# Nanobody binding to a pyruvate:ferredoxin oxidoreductase core domain

The target is a pyruvate:ferredoxin oxidoreductase core domain-containing protein from Thermoprotei.

Target sequence: MTGLTHDERGYPNLTKEASWKLVTRLVRKIRENARKIAQWDEMYIDDSKIIVIAYGSVSGSAKKAIRIAREKGIKVGLFRPRIAWPFPVWRIEELDSRNSIDAFIVVEVNMGQIYHVVKEYVKNAKVVHVPYAPGYLPEPEYILSHIEKSYSG

Starting nanobody, numbered sequentially: QVQLQESGGGLVQAGGSLRLSCTASGRIFGIIAVGWFRQAPGKEREFVATVAWREDETDYADSVKGRFTISRDNAKNTVYLQMNSLKPEDTAVYYCAAAKLNPRTASDVKYYWGQGTQVTVSS

Predicted structure:
Amino acid sequence: MTGLTHDERGYPNLTKEASWKLVTRLVRKIRENARKIAQWDEMYIDDSKIIVIAYGSVSGSAKKAIRIAREKGIKVGLFRPRIAWPFPVWRIEELDSRNSIDAFIVVEVNMGQIYHVVKEYVKNAKVVHVPYAPGYLPEPEYILSHIEKSYSG
Amino acid sequence: QVQLQESGGGLVQAGGSLRLSCTASGRIFGIIAVGWFRQAPGKEREFVATVAWREDETDYADSVKGRFTISRDNAKNTVYLQMNSLKPEDTAVYYCAAAKLNPRTASDVKYYWGQGTQVTVSS
């Protein structure tokens, strides 16, 4: 056994992490700074069953798709980071914990960096990746099709 | 993933010195601290010393203060433990550990461990 990644479940006072006070201080400092720096906008989140996550220029296409979907009665909202990193996973976790979200739809360039972070921290809802190539911004209709596909009614 | 490789262990007489090395490789971006832990036969693994990866902050267990010095060479991704005035009670397997914080979320800390290096201090 050469790692401590997932094997100390039954003995919390025996973890080496608990005795590493420097790490505790550094993590707290870095997290406090991340919470100061992270910025995002929300649109229609309070009553959403589907949340579209879009960063940068694609957010315009996402907003249009959401307006069309809302006119059709689909409870969809926008989560728009204003800076990509740090990404506010604590807010995504909070939203997912409501257990009322059917899907998070991440519209992002092909690498899927935000998608993988969202996938890691979402435990209840589905996480859908809508990738696009650099320079090939998706049309609102394409995003809308994913919203409609994910909506359960 | 982070790989940690320890070296420098061996047999030494009481009062002697050894220098342990721990070299980090792989996806090392996001390491915030590296430390040394040790485990003697029949005992729990205990903290020895640590250094922050990007700052000059260090910390030591009381049992080694004044005798052990931790340092780093970031150009070589290596952390050193200089162990002076060694005692038989320092006999243990010494493990290097790294703490890594995902820089994109600042939310999860992951820990990586080396395989350990044996230090034996004879009287």

All structures and binding changes described here are computational predictions, not observations.

## Trial 1: A52G + R104I

In the binder's CDR2, A52 grazes target L22 and L26. In CDR3, R104 rests on target W85 and forms a backbone hydrogen bond with F87. With A52G + R104I in place, predicted binding is weaker than for the starting design. The binder shifts, I104 moves to target Y121, and binder T105 leaves target V89 and V117. New contacts elsewhere apparently fail to compensate.

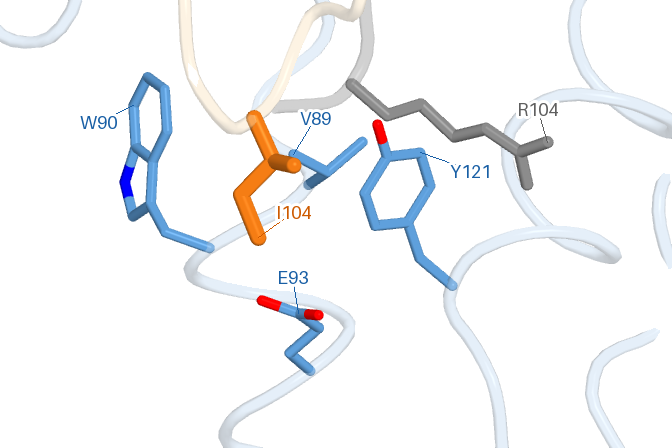
R104I near target V89, E93 and Y121, with the old binder laid onto the new pose (old side chain gray, new orange, target blue). Throughout, dashed lines are the polar contacts of just the one model drawn; the description keeps to bonds found in a majority of the models.

## Trial 2: A33P + S107N

Binder A33, in CDR1, lies against target W20. S107, in CDR3, touches target Y121 and has a backbone hydrogen bond to R31. Modeling suggests that the binder loses much affinity upon A33P + S107N. No reliable pose emerges. Proline may distort the backbone beside target W20, but either change could be responsible.

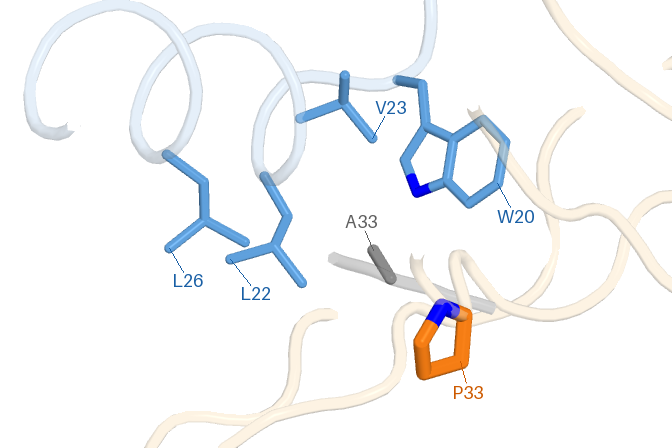
A33P laid onto the earlier pose, with target W20, L22, V23 and L26.

## Trial 3: R104L + K110H

Binder R104 contacts target W85 and F87, while K110, also in CDR3, has no lasting partner. This pair is predicted to be detrimental to binding. L104 keeps the old contacts and adds target V117, and H110 reaches target E8 and E120, so the contacts do not explain the loss. Both changes remove positive charge, which may matter.

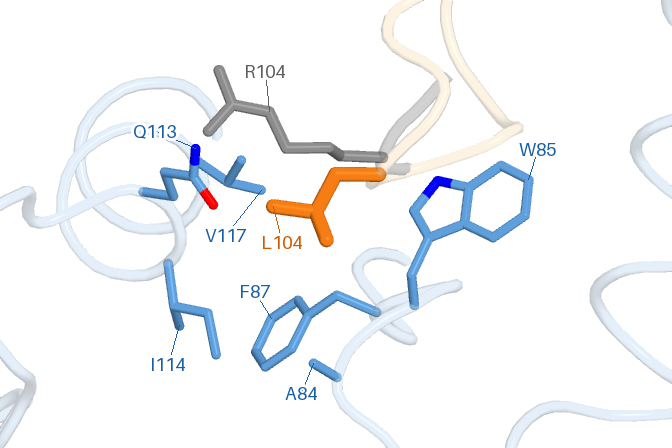
R104L with target W85, F87, Q113 and V117.

## Trial 4: L101I + S107R

In CDR3, binder L101 leans on target I30, and S107 meets target R31 and Y121. The L101I + S107R variant is a stronger predicted binder than the starting design and becomes the best design so far. I101 covers target V27 as well as I30. R107 keeps serine's contacts, lies along target V89 and forms a salt bridge with E93. Arginine plausibly suits a site with nonpolar surface beside an acid, though isoleucine's wider packing may share the credit.

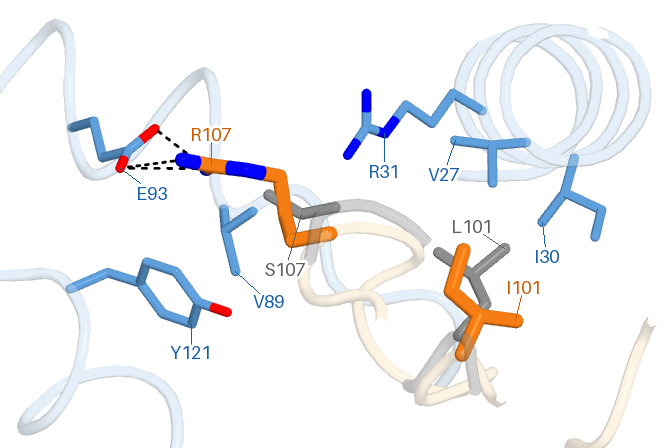
L101I + S107R with target V27, I30, R31, V89, E93 and Y121.

## Trial 5: F29S + R107Y

Binder F29, in CDR1, makes no persistent target contact, whereas R107 pairs with target E93. With F29S + R107Y in place, modeled binding is weaker than for the best design so far. Y107 still packs on target V89 and Y121, but a hydrogen bond replaces the salt bridge, and binder A106 lets go of target R31. The site may need a charge as well as bulk.

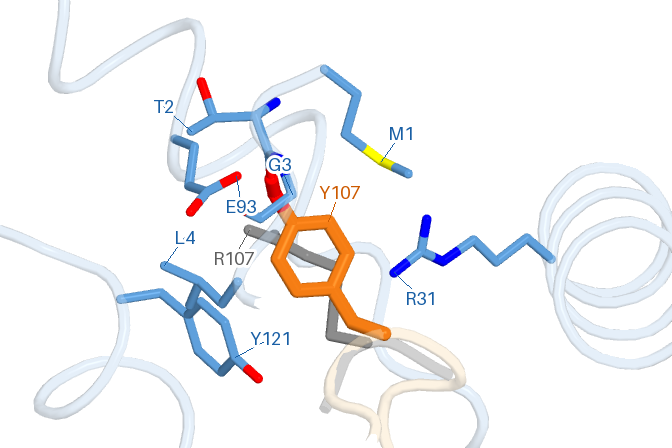
R107Y with target T2, R31, E93 and Y121.

## Trial 6: E57D + T105H

Binder E57, in CDR2, touches target L22 and forms a salt bridge with R25. T105, in CDR3, sits against target V89 and V117. Modeling suggests that these changes cost the binder affinity. D57 preserves its contacts and H105 adds target Y121, but the pose shifts, bringing binder R107 close to the like charge of target R31. The ring may be too large for threonine's place.

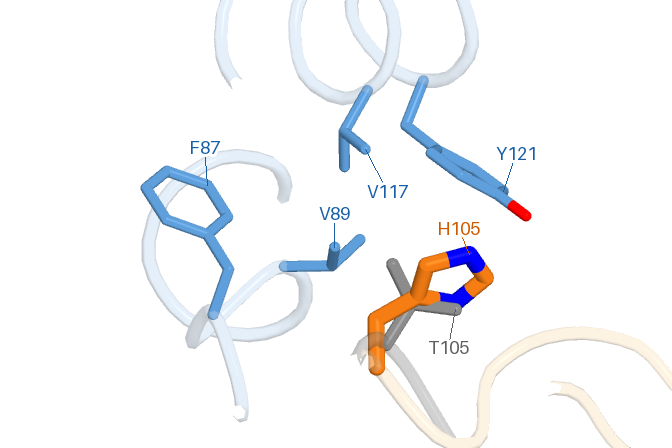
T105H with target F87, V89, V117 and Y121.

## Trial 7: I32V + A52H

Binder I32, in CDR1, packs against target L26 and I30, while A52 only brushes target L22 and L26. I32V + A52H is predicted to benefit binding, and both changes are carried forward. V32 draws back, H52 settles on target L26, and binder framework residue F47 meets target W20. The smaller and larger side chains may share this hydrophobic surface better, offsetting the loss of binder E55's salt bridge with target K29 and binder A106's hydrogen bond to target R31.

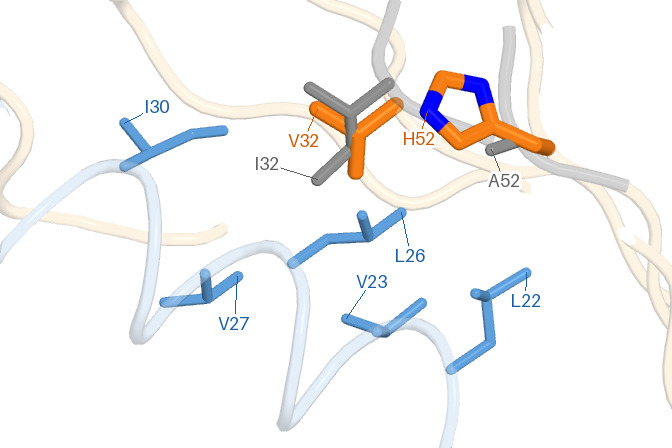
I32V + A52H with target L22, V23, L26, V27 and I30.

## Trial 8: V34I + R104H

Binder V34, in CDR1, scarcely reaches target W20, and R104 lies along target W85 and F87. Set against the best design so far, this variant is a weaker predicted binder. Both new residues keep their predecessors' contacts, yet binder A106 and R107 lose packing on target R31 and E93, respectively. A small disturbance of CDR3 could be the cause.

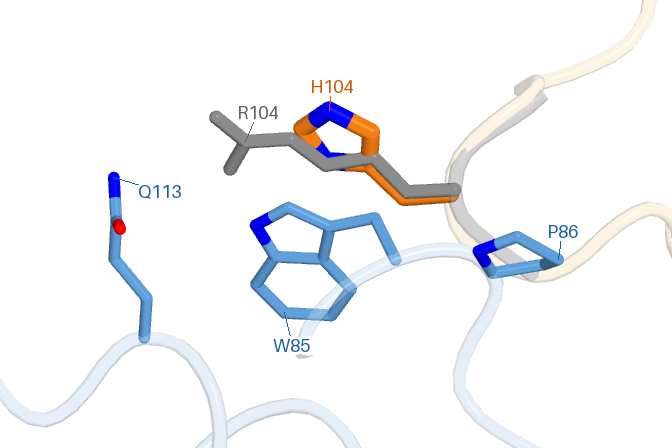
R104H with target W85, P86 and Q113.

## Trial 9: D59R + Y111N

Binder D59, in CDR2, lightly touches target K21. Y111, in CDR3, covers target W20 and V23. With D59R + Y111N in place, computed binding is weaker than for the best design so far. R59 only skims target S19 and L22, and N111 turns to target L14. Target W20 also loses its hydrogen bond with binder T50 and its packing with binder A97, suggesting that tyrosine helps hold the tryptophan in position.

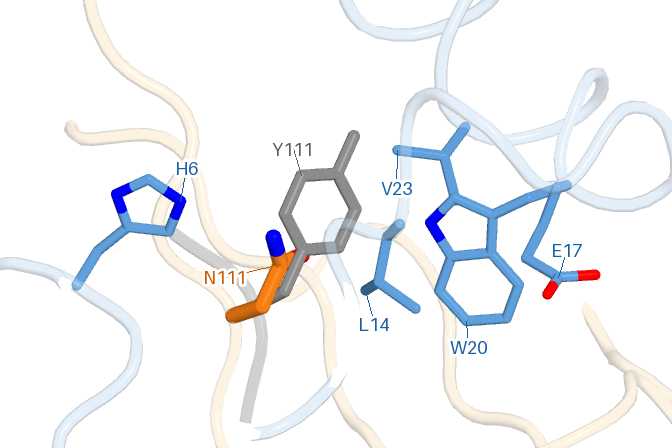
Y111N with target L14, E17, W20 and V23.

## Trial 10: G35L + Y111H

Binder G35, in CDR1, lies just within reach of target W20, on which Y111 rests. Modeling suggests a large loss of affinity upon G35L + Y111H. The variant has no dependable pose. Leucine may crowd the space that target W20 occupies, and histidine offers a smaller, more polar cover than tyrosine.

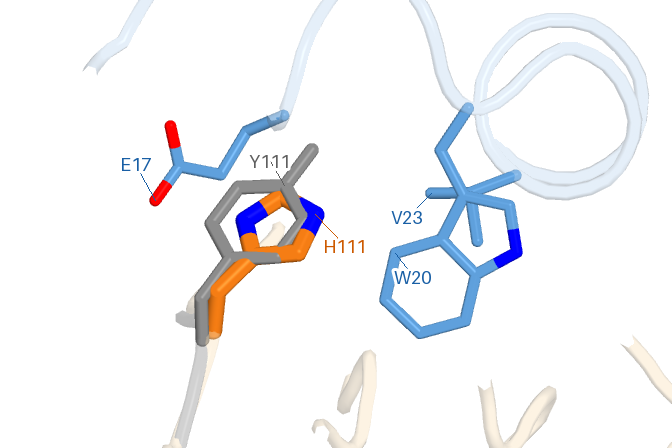
Y111H laid onto the earlier pose, with target E17, W20 and V23.

## Trial 11: P103I + Y111V

In CDR3, binder P103 makes slight contact with target P86, and Y111 spans target W20 and V23. These changes are predicted to harm binding. I103 adds no contact, V111 retains target W20 but loses V23, and binder R107 packs less against target E93. Valine is probably too short to span the site, and losing proline may loosen the loop.

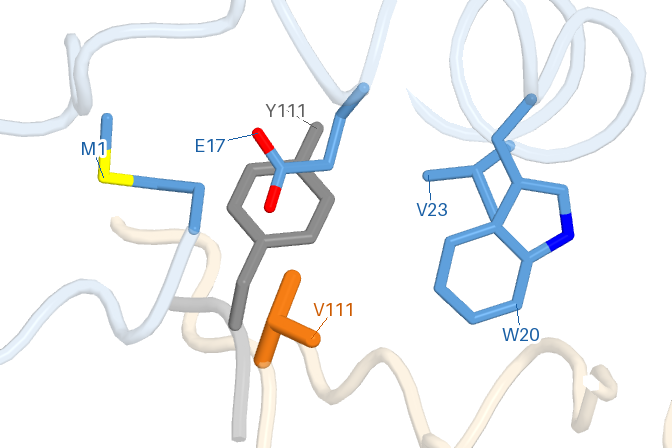
Y111V with target E17, W20 and V23.

## Trial 12: A106G + Y111E

Binder A106, in CDR3, nestles against target I30 and R31, while Y111 lies on target W20 and V23. The A106G + Y111E variant is expected to bind far more weakly than the best design so far. Its placement is uncertain. Glycine removes a packing methyl group and glutamate brings charge to a nonpolar patch, so both are plausible causes.

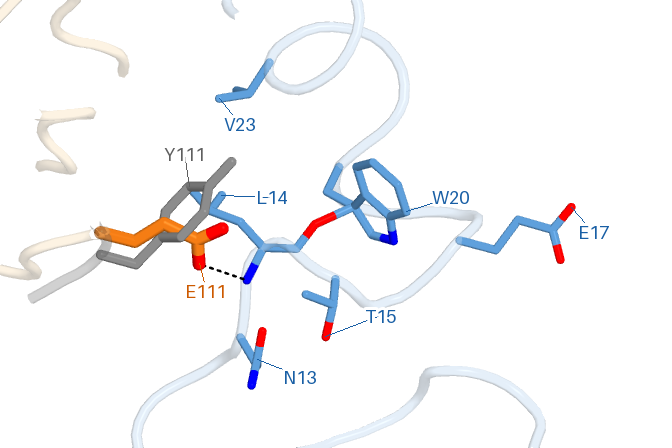
Y111E with target L14, E17, W20 and V23.

## Trial 13: R104I + Y111F

Binder R104 engages target W85 and F87, and Y111 engages target W20 and V23. With R104I + Y111F in place, predicted binding is far weaker than for the best design so far. I104 keeps the backbone bond but trades target W85 for Q113 and V117. F111 keeps tyrosine's partners and gains others, while binder A106 and R107 lose some packing. These contacts do not explain so large a drop, and the missing hydroxyl cannot be blamed separately from the missing arginine.

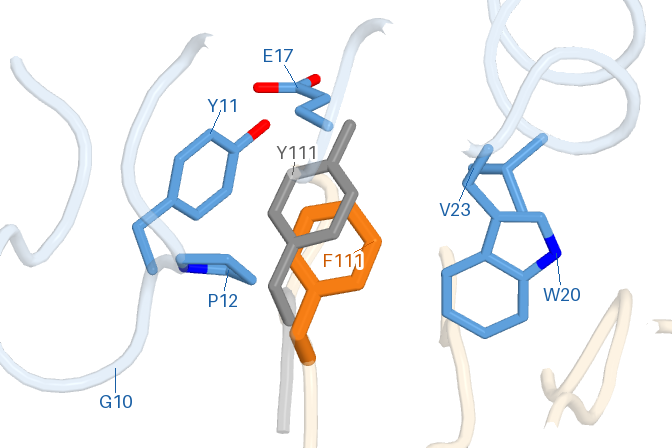
Y111F with target Y11, P12, E17, W20 and V23.

## Trial 14: T105E + A106P

Binder T105 fits against target V89 and V117, and its neighbor A106 against target I30 and R31. Modeling suggests that affinity falls sharply upon T105E + A106P. No trustworthy complex results. Glutamate is a long, charged group to place between valines, and proline may bend CDR3 out of its binding shape.

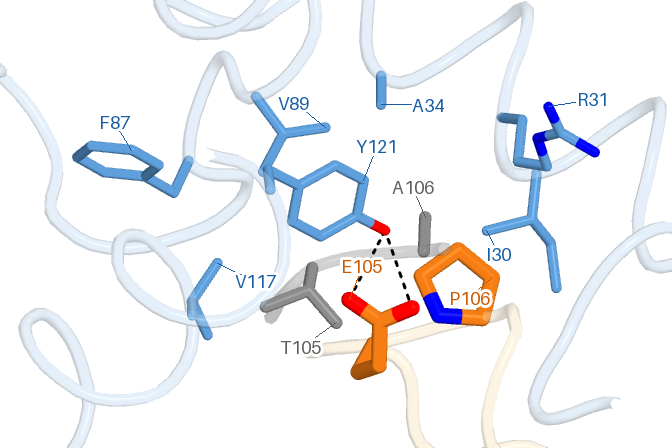
T105E + A106P with target I30, R31, V89 and V117.

## Trial 15: T105I + V109G

Binder T105 contacts target V89 and V117, and V109, further along CDR3, contacts target V27. This pair is predicted to be highly detrimental to binding. The binder finds no well-defined position. Although isoleucine matches the valines chemically, it may be too bulky, and glycine both removes packing and frees the backbone.

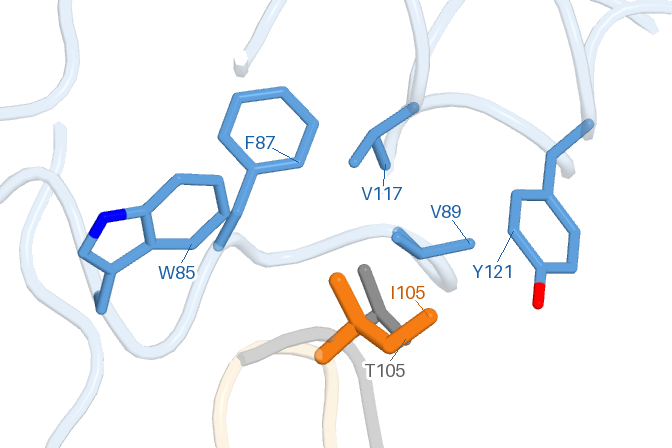
T105I with target F87, V89, V117 and Y121.

## Trial 16: D108T + K110R

In CDR3, binder D108 packs on and hydrogen-bonds to target Y121, but sits near the like charge of target E120. K110 has no regular partner. Set against the best design so far, the D108T + K110R variant is a stronger predicted binder and is kept. T108 preserves the hydrogen bond without the negative charge, R110 forms a salt bridge with target E120, and binder V32 regains packing on target L26. Replacing repulsion with attraction probably explains the gain.

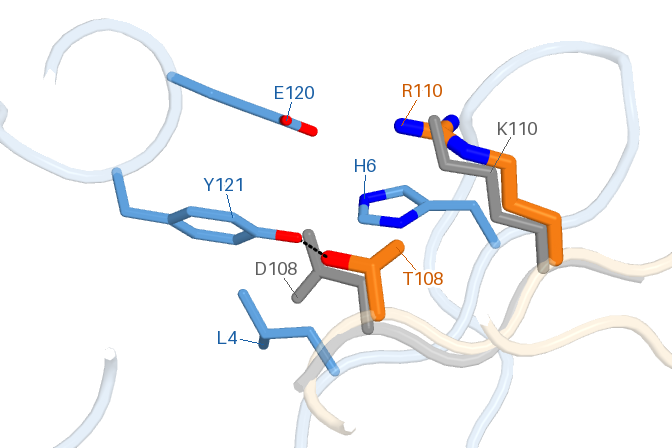
D108T + K110R with target L4, H6, E120 and Y121.

## What the target asks of a binder

The best design overall carries I32V + A52H + L101I + S107R + D108T + K110R and is predicted to bind far more strongly than the starting nanobody.

Final sequence: QVQLQESGGGLVQAGGSLRLSCTASGRIFGIVAVGWFRQAPGKEREFVATVHWREDETDYADSVKGRFTISRDNAKNTVYLQMNSLKPEDTAVYYCAAAKINPRTARTVRYYWGQGTQVTVSS

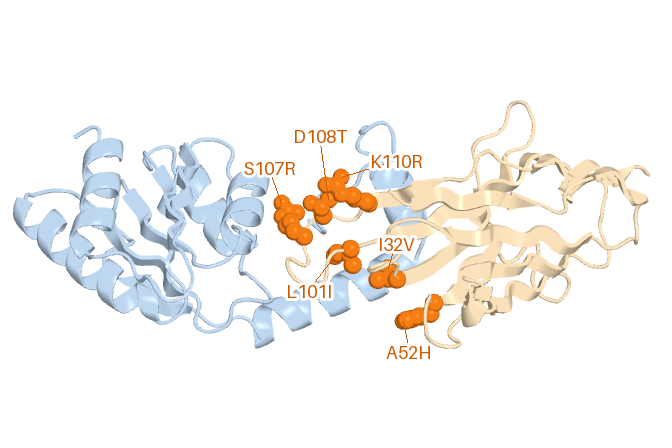
The final complex, with the target pale blue, the binder pale orange and the changed side chains as orange spheres.

Because changes come in pairs, preferences at single positions are inferences. The predictions favor enclosing target W20 with binder F37, F47, T50, A97, A99 and Y111, with T50 supplying a hydrogen bond and small residues kept at 33 and 35. Along the adjoining helix, target L26, V27 and I30 suit the compact aliphatic side chains of binder V32, I101, A106 and V109, together with the ring of H52.

The predictions also favor complementary charges: binder E57 opposite target R25, R107 opposite target E93, and R110 opposite target E120, with a neutral hydrogen-bonding residue at binder 108. Binder R104 is best kept against target W85, with its backbone bond to F87, and the small T105 between target V89 and V117.

They disfavor replacing binder R104, T105 or Y111, introducing proline or glycine at contact positions, and placing an acid near target E120. Extra contacts alone do not ensure better predicted binding, especially when the pose shifts or the existing grip of CDR3 loosens.